# Reading a nanobody interface, swap by swap

The target is the very short patch repair endonuclease from Actinomycetota.

Target sequence: MRRNRCRDTAAELAVRRELHRRGYRFLVDATPAGTNRRRRADVVLRGPRIALFVDGCFWHSCPEHLHLPRANADWWRAKLASVVARDRDTDRHLLEHGWWPTRAWEHEDPADVVDDVAVAVRLRRILAALA

Starting nanobody, numbered sequentially along its chain: QVQLQESGGGLVQPGGSLRLSCAASGFIIYDYVMSWVRQAPGEGREWVSSINPFNDRLYYADSVKGRFTIARDNVKNTLYLLMDSLKSDDTAVYYCAKGKYEYGGRGDIDYWGQGTQVTVSS

Modelled complex:
Amino acid sequence: MRRNRCRDTAAELAVRRELHRRGYRFLVDATPAGTNRRRRADVVLRGPRIALFVDGCFWHSCPEHLHLPRANADWWRAKLASVVARDRDTDRHLLEHGWWPTRAWEHEDPADVVDDVAVAVRLRRILAALA
Amino acid sequence: QVQLQESGGGLVQPGGSLRLSCAASGFIIYDYVMSWVRQAPGEGREWVSSINPFNDRLYYADSVKGRFTIARDNVKNTLYLLMDSLKSDDTAVYYCAKGKYEYGGRGDIDYWGQGTQVTVSS
């Protein structure tokens, strides 16, 4: 069975359709240039150097949808914590190599997700002007 | 160990602009909800703006929406508040605040800076 990192989930497709509709150019399921090849992002915007991840709610500890099973709750907390730690490590690696990670939940409206991408693009321009 | 140092405050005329900076050390600001909070004389603290970890979602109080921009520089580990169209009601000490947890609401703050004074007066 595919994990939450399988490309072409319904949520990923919806976000990609919206990105395309708004005229963004992007790569799918790609390693951001100059980074560790194990750190694939669901969408890569090369121009603004943004790496987008569309995360499943259960496996990435979404605050709105996370429900821990009562049985073996400590085991489940440790398991989910390891996924969060991996996400943090990936984000730090990308930042160290000049990429801006951004994350969205699978339950989010694709329009809102792409609004967040537009914000990230704008923030990168603001920060460049402050330099 | 954790330190937040605000700067960039000052005296400005109505309609003017200021840029506040918050240099952070002892933690990585990308991992936490980072906020600006202000306190006017004789008032309680008022939340101004926040930026989420990981997805860069921005939140603003209604009183500043459209005039203020929060920005996070993860390379310099520095939080900014770009303030435009300043009004006398914006006069306050502005604090940089670190969220307590990597996820969590804006109300769970565990570290504050010393603040920087913004005064809007003609």

Every structure and effect on binding described here is computed by a model rather than measured.

## 1. R57K

Can lysine stand in for arginine at the binder's CDR2 position 57?

Prediction: R57K is a poorer predicted binder. R57 forms salt bridges with target E108 and D116, whereas the lysine variant cannot be placed reliably. Positive charge alone seems insufficient, perhaps because arginine's broad tip offers more hydrogen bonds.

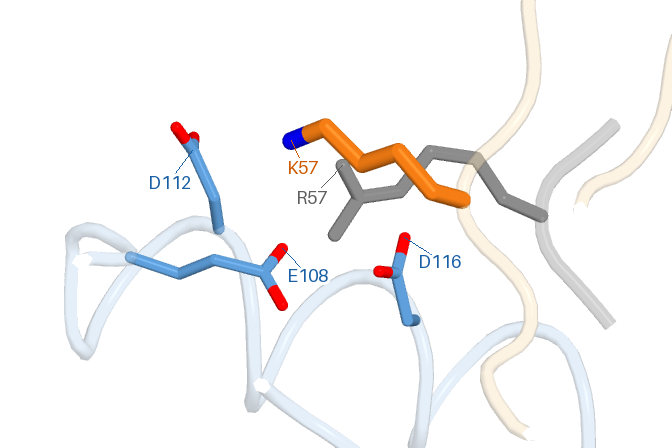
R57K near target E108, D112 and D116, with the old side chain gray, the new one orange and target residues blue. The close-ups each come from a single predicted structure, whose polar contacts are dashed; the text goes by what most predictions agree on, which may be fewer bonds.

## 2. N55R

What does an arginine do at nearby CDR2 position 55?

Prediction: N55R is predicted to be advantageous and becomes the current lead. Asparagine makes a backbone hydrogen bond with target T102. Arginine instead bonds to the backbone of target R103, rests against A104 and forms salt bridges with E108 and D116. Pairing with this acidic patch probably explains the gain.

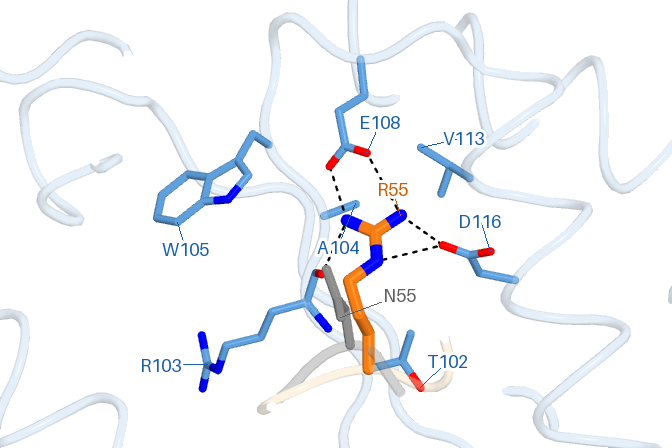
N55R with target T102, R103, A104, E108 and D116.

## 3. D56R

What about another arginine between the binder's R55 and R57?

Prediction: With D56R, predicted binding is sharply reduced. Aspartate lies against target V119, A120 and L123, while the variant has no dependable modelled arrangement. A long side chain may fit poorly against this helix.

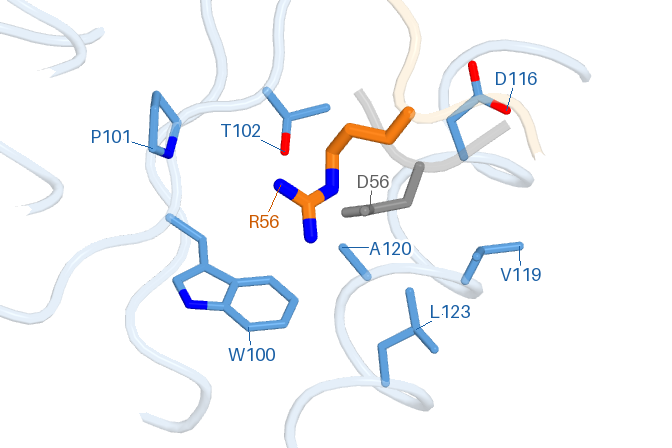
D56R with target V119, A120 and L123.

## 4. R57E

How does reversing the charge at binder position 57 play out?

Prediction: R57E is predicted to be very damaging. The current lead's R57 forms a salt bridge with target D116. Glutamate removes that attraction and sets a negative charge near both E108 and D116 of the target, which probably repel it.

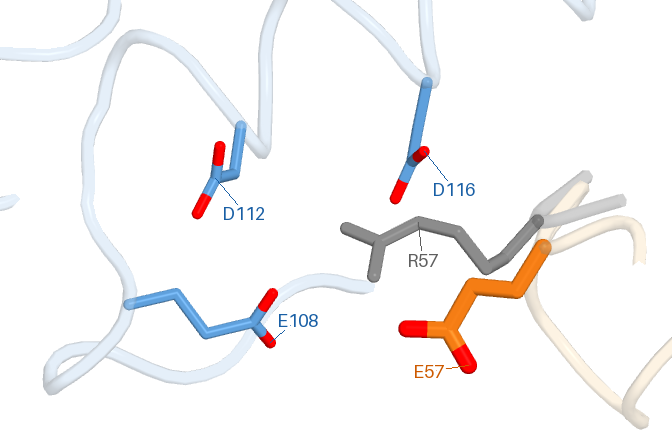
R57E beside target E108, D112 and D116.

## 5. R55S

Does a small polar residue suit binder position 55?

Prediction: The R55S variant is less likely to bind, by the model. Serine only grazes target T102 and R103. It appears too short to replace arginine's packing, and it has no charge to pair with target E108 and D116.

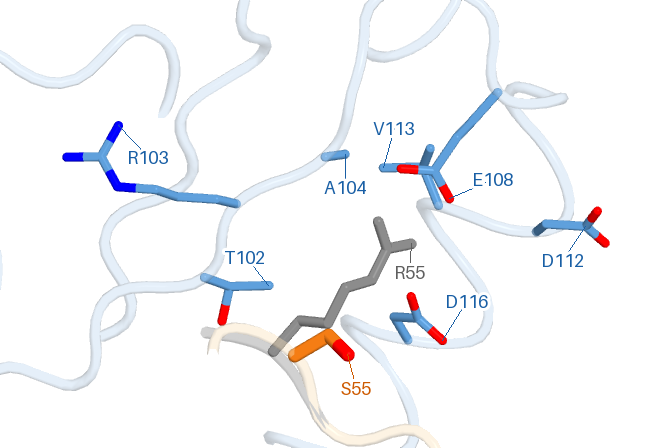
R55S with target T102, R103, E108 and D116.

## 6. I28Y

What happens with an aromatic ring at the binder's CDR1 position 28?

Prediction: I28Y leaves predicted binding essentially unchanged and is not kept. Tyrosine leans on target R92 just as isoleucine does, finding no new partner despite its size.

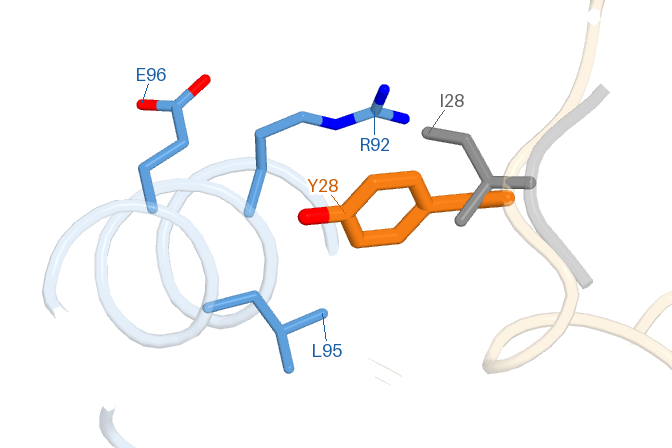
I28Y near target R92, L95 and E96.

## 7. I28T

And with a smaller, polar residue there?

Prediction: I28T is predicted to be tolerated, with no gain, so isoleucine stays. Threonine loses the contact with target R92, and a few packing contacts shift elsewhere. Both swaps suggest that position 28 contributes little.

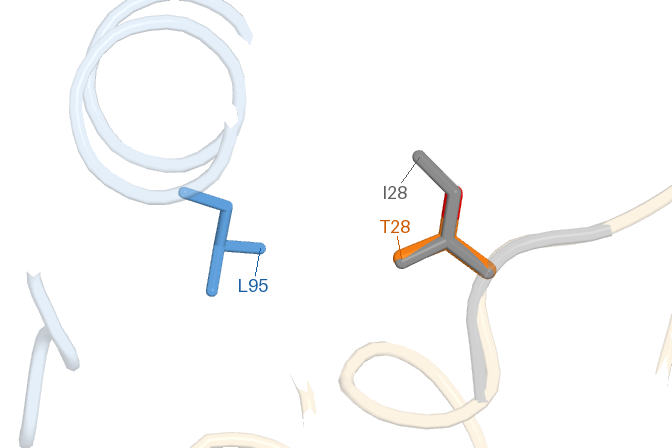
I28T near target L95, with the old binder overlaid on the new pose.

## 8. R57N

Can a neutral amide serve at binder position 57?

Prediction: R57N is a much poorer predicted binder. It removes the charge that pairs with target D116, and the model cannot settle on a placement. Together with the lysine and glutamate results, this suggests that arginine's charge and shape both matter.

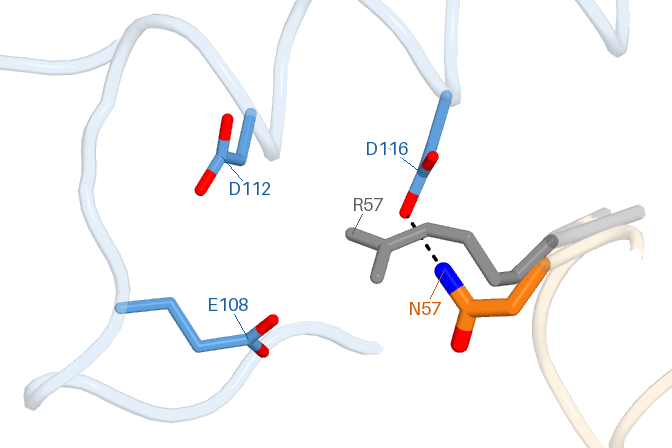
R57N beside target E108, D112 and D116.

## 9. V33S

What follows from trading valine for serine at the binder's CDR1 position 33?

Prediction: V33S is predicted to be helpful and joins N55R in the current lead. Neither residue touches the target consistently, so the contacts do not explain the result. An effect on loop shape is one possibility.

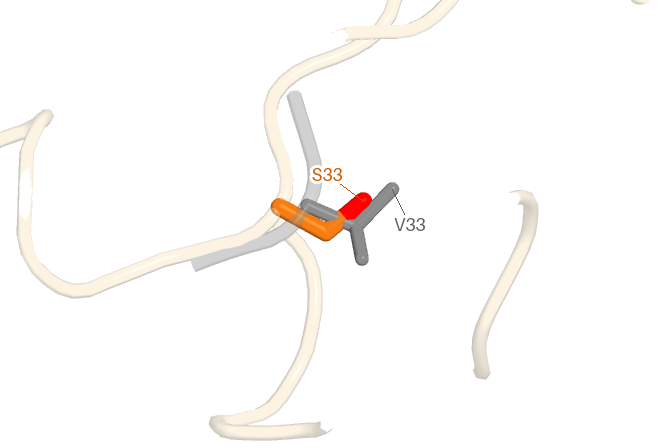
V33S, with no target residue close enough to draw.

## 10. Y101G

What if the binder's CDR3 position 101 loses its side chain?

Prediction: Y101G is predicted to be harmless but is not carried forward. Neither tyrosine nor glycine holds a lasting target contact. Binder Y30 gains a hydrogen bond to target D91, without evident benefit.

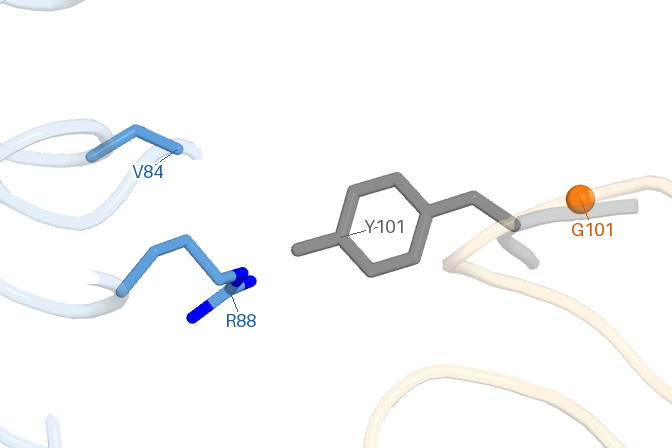
Y101G near target V84 and R88.

## 11. L58V

How does a shorter hydrophobic residue fare at the binder's CDR2 position 58?

Prediction: Predicted binding is about the same with L58V, and leucine stays. Both residues rest against target V119, so either seems adequate for this nonpolar contact.

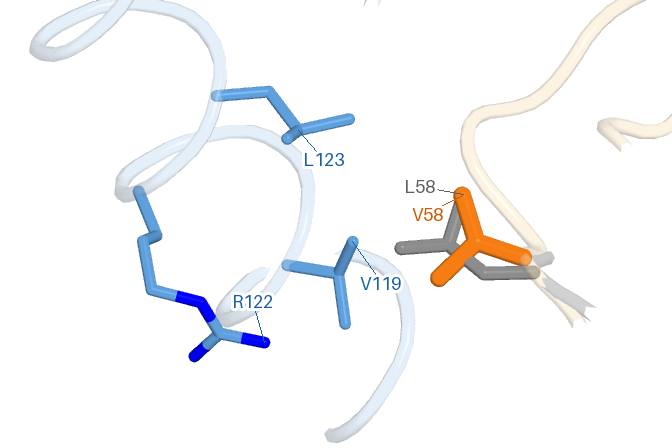
L58V with target V119, R122 and L123.

## 12. D56L

Binder D56 faces nonpolar target residues, so does leucine suit the spot?

Prediction: D56L is predicted to be very harmful. Of target V119, A120 and L123, leucine touches only A120. Binder F54 also loses its backbone hydrogen bond with target R103, and binder R55 its salt bridge with target D116. The swap appears to unsettle the surrounding loop.

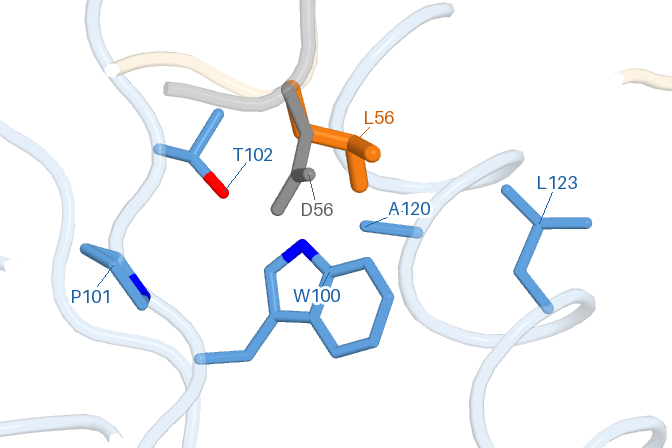
D56L near target A120 and L123, with the old binder overlaid on the new pose.

## 13. D31Y

What does tyrosine do in place of aspartate at the binder's CDR1 position 31?

Prediction: D31Y is predicted to be tolerated, and the current lead stands. The salt bridge with target R92 gives way to packing against R88 and D91, with hydrogen bonds to D91 and the R88 backbone. Binder Y30 and N74 lose touch with target L95, so gains and losses may cancel.

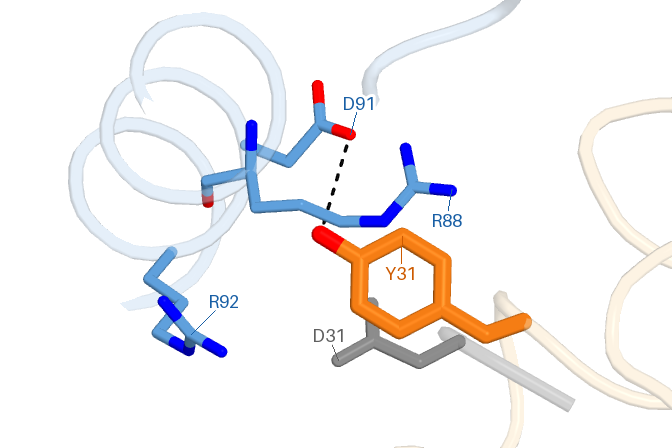
D31Y with target R88, D91 and R92.

## 14. D56I

How does isoleucine, branched closer to the backbone than leucine, fare at binder position 56?

Prediction: By the model, D56I is far less likely to bind. Isoleucine still meets target A120 and L123 but misses V119, and binder Y103 leaves target P63. These modest changes hardly explain so large a drop. All three replacements are bulkier than aspartate and lack its negative charge, and either property could matter.

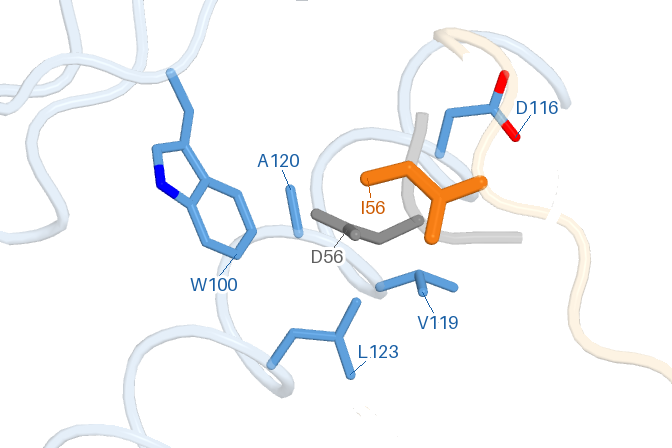
D56I with target V119, A120 and L123.

## 15. D31E

What if the acid at binder position 31 grows by one carbon?

Prediction: Predicted binding is improved, and D31E enters the current lead. Glutamate keeps the salt bridge with target R92 and also lies against R88. Its extra reach plausibly adds packing without sacrificing the charge pair.

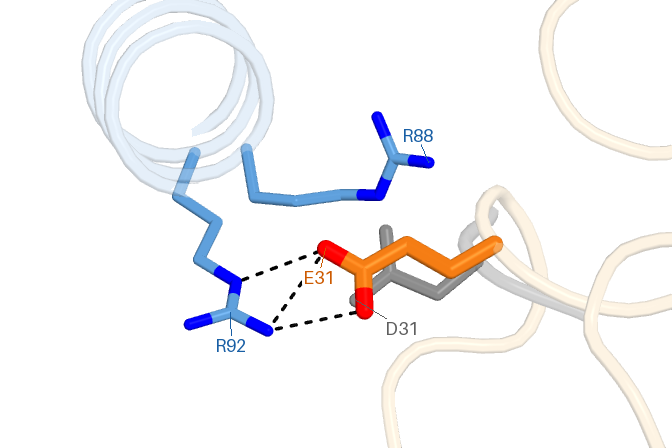
D31E with target R88 and R92.

## 16. E31W

How does tryptophan compare with that glutamate?

Prediction: E31W is a better predicted binder and becomes the current lead. Tryptophan gives up the salt bridge with target R92, packs against R88 and D91, and hydrogen-bonds to D91. Binder Y30 and F54 gain contacts with target T102. Tyrosine reaches the same partners as tryptophan without a gain, so the benefit may lie in the larger ring's particular fit.

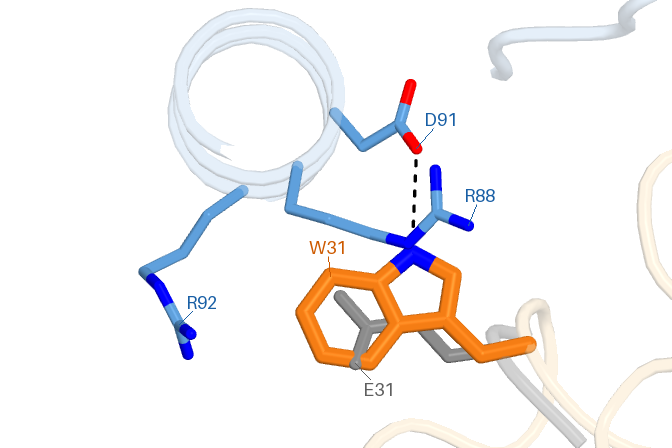
E31W with target R88, D91 and R92.

## 17. F54Q

Can glutamine replace phenylalanine at the binder's CDR2 position 54?

Prediction: F54Q is predicted to be harmful and is not kept. Phenylalanine packs against target R88 and R103, with backbone hydrogen bonds to T102 and R103. Glutamine merely brushes target D91, T102 and R103. The flat ring probably suits the arginines and holds the binder's backbone against the target strand.

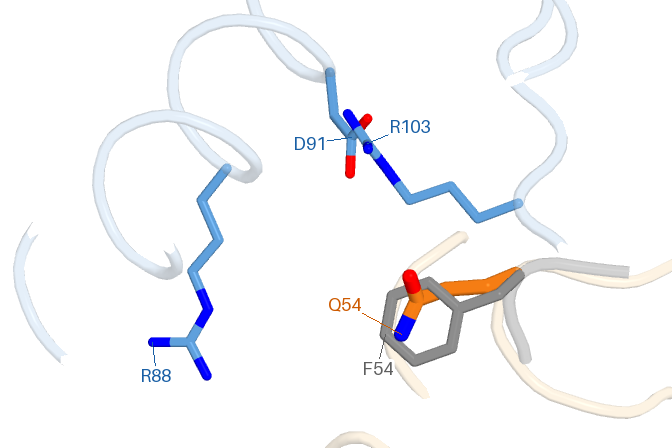
F54Q with target R88, D91 and R103.

## What this target wants from a binder

The best design overall carries D31W/V33S/N55R. It is a far better predicted binder than the start, and its interface is modelled with confidence.

Final sequence: QVQLQESGGGLVQPGGSLRLSCAASGFIIYWYSMSWVRQAPGEGREWVSSINPFRDRLYYADSVKGRFTIARDNVKNTLYLLMDSLKSDDTAVYYCAKGKYEYGGRGDIDYWGQGTQVTVSS

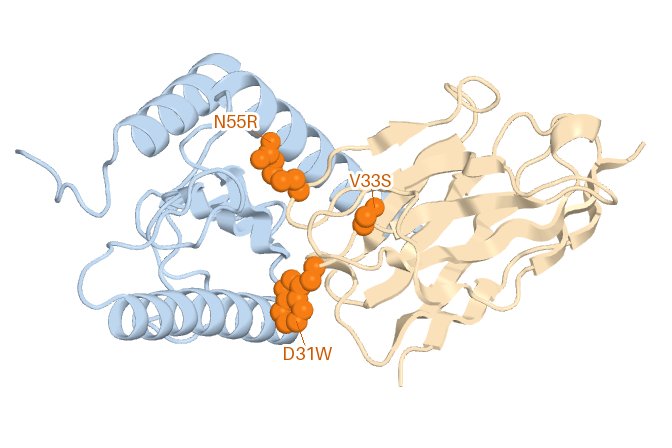
The final complex, with the target pale blue, the binder pale orange and the side chains changed by D31W/V33S/N55R as orange spheres.

The predictions favor an interface centered on the binder's CDR2: phenylalanine at 54 against target R88 and R103, arginines at 55 and 57 facing the target's acidic E108 and D116 patch, and aspartate at 56 despite its nonpolar neighbors. In CDR1 they favor tryptophan at 31, against target R88 and D91, and serine at 33, for reasons the contacts leave open.

Binder positions 28, 58 and 101 tolerate the swaps tried. The predictions argue against losing the ring at 54, putting a bulkier hydrophobic or positive residue at 56, or replacing either arginine, even with lysine at 57.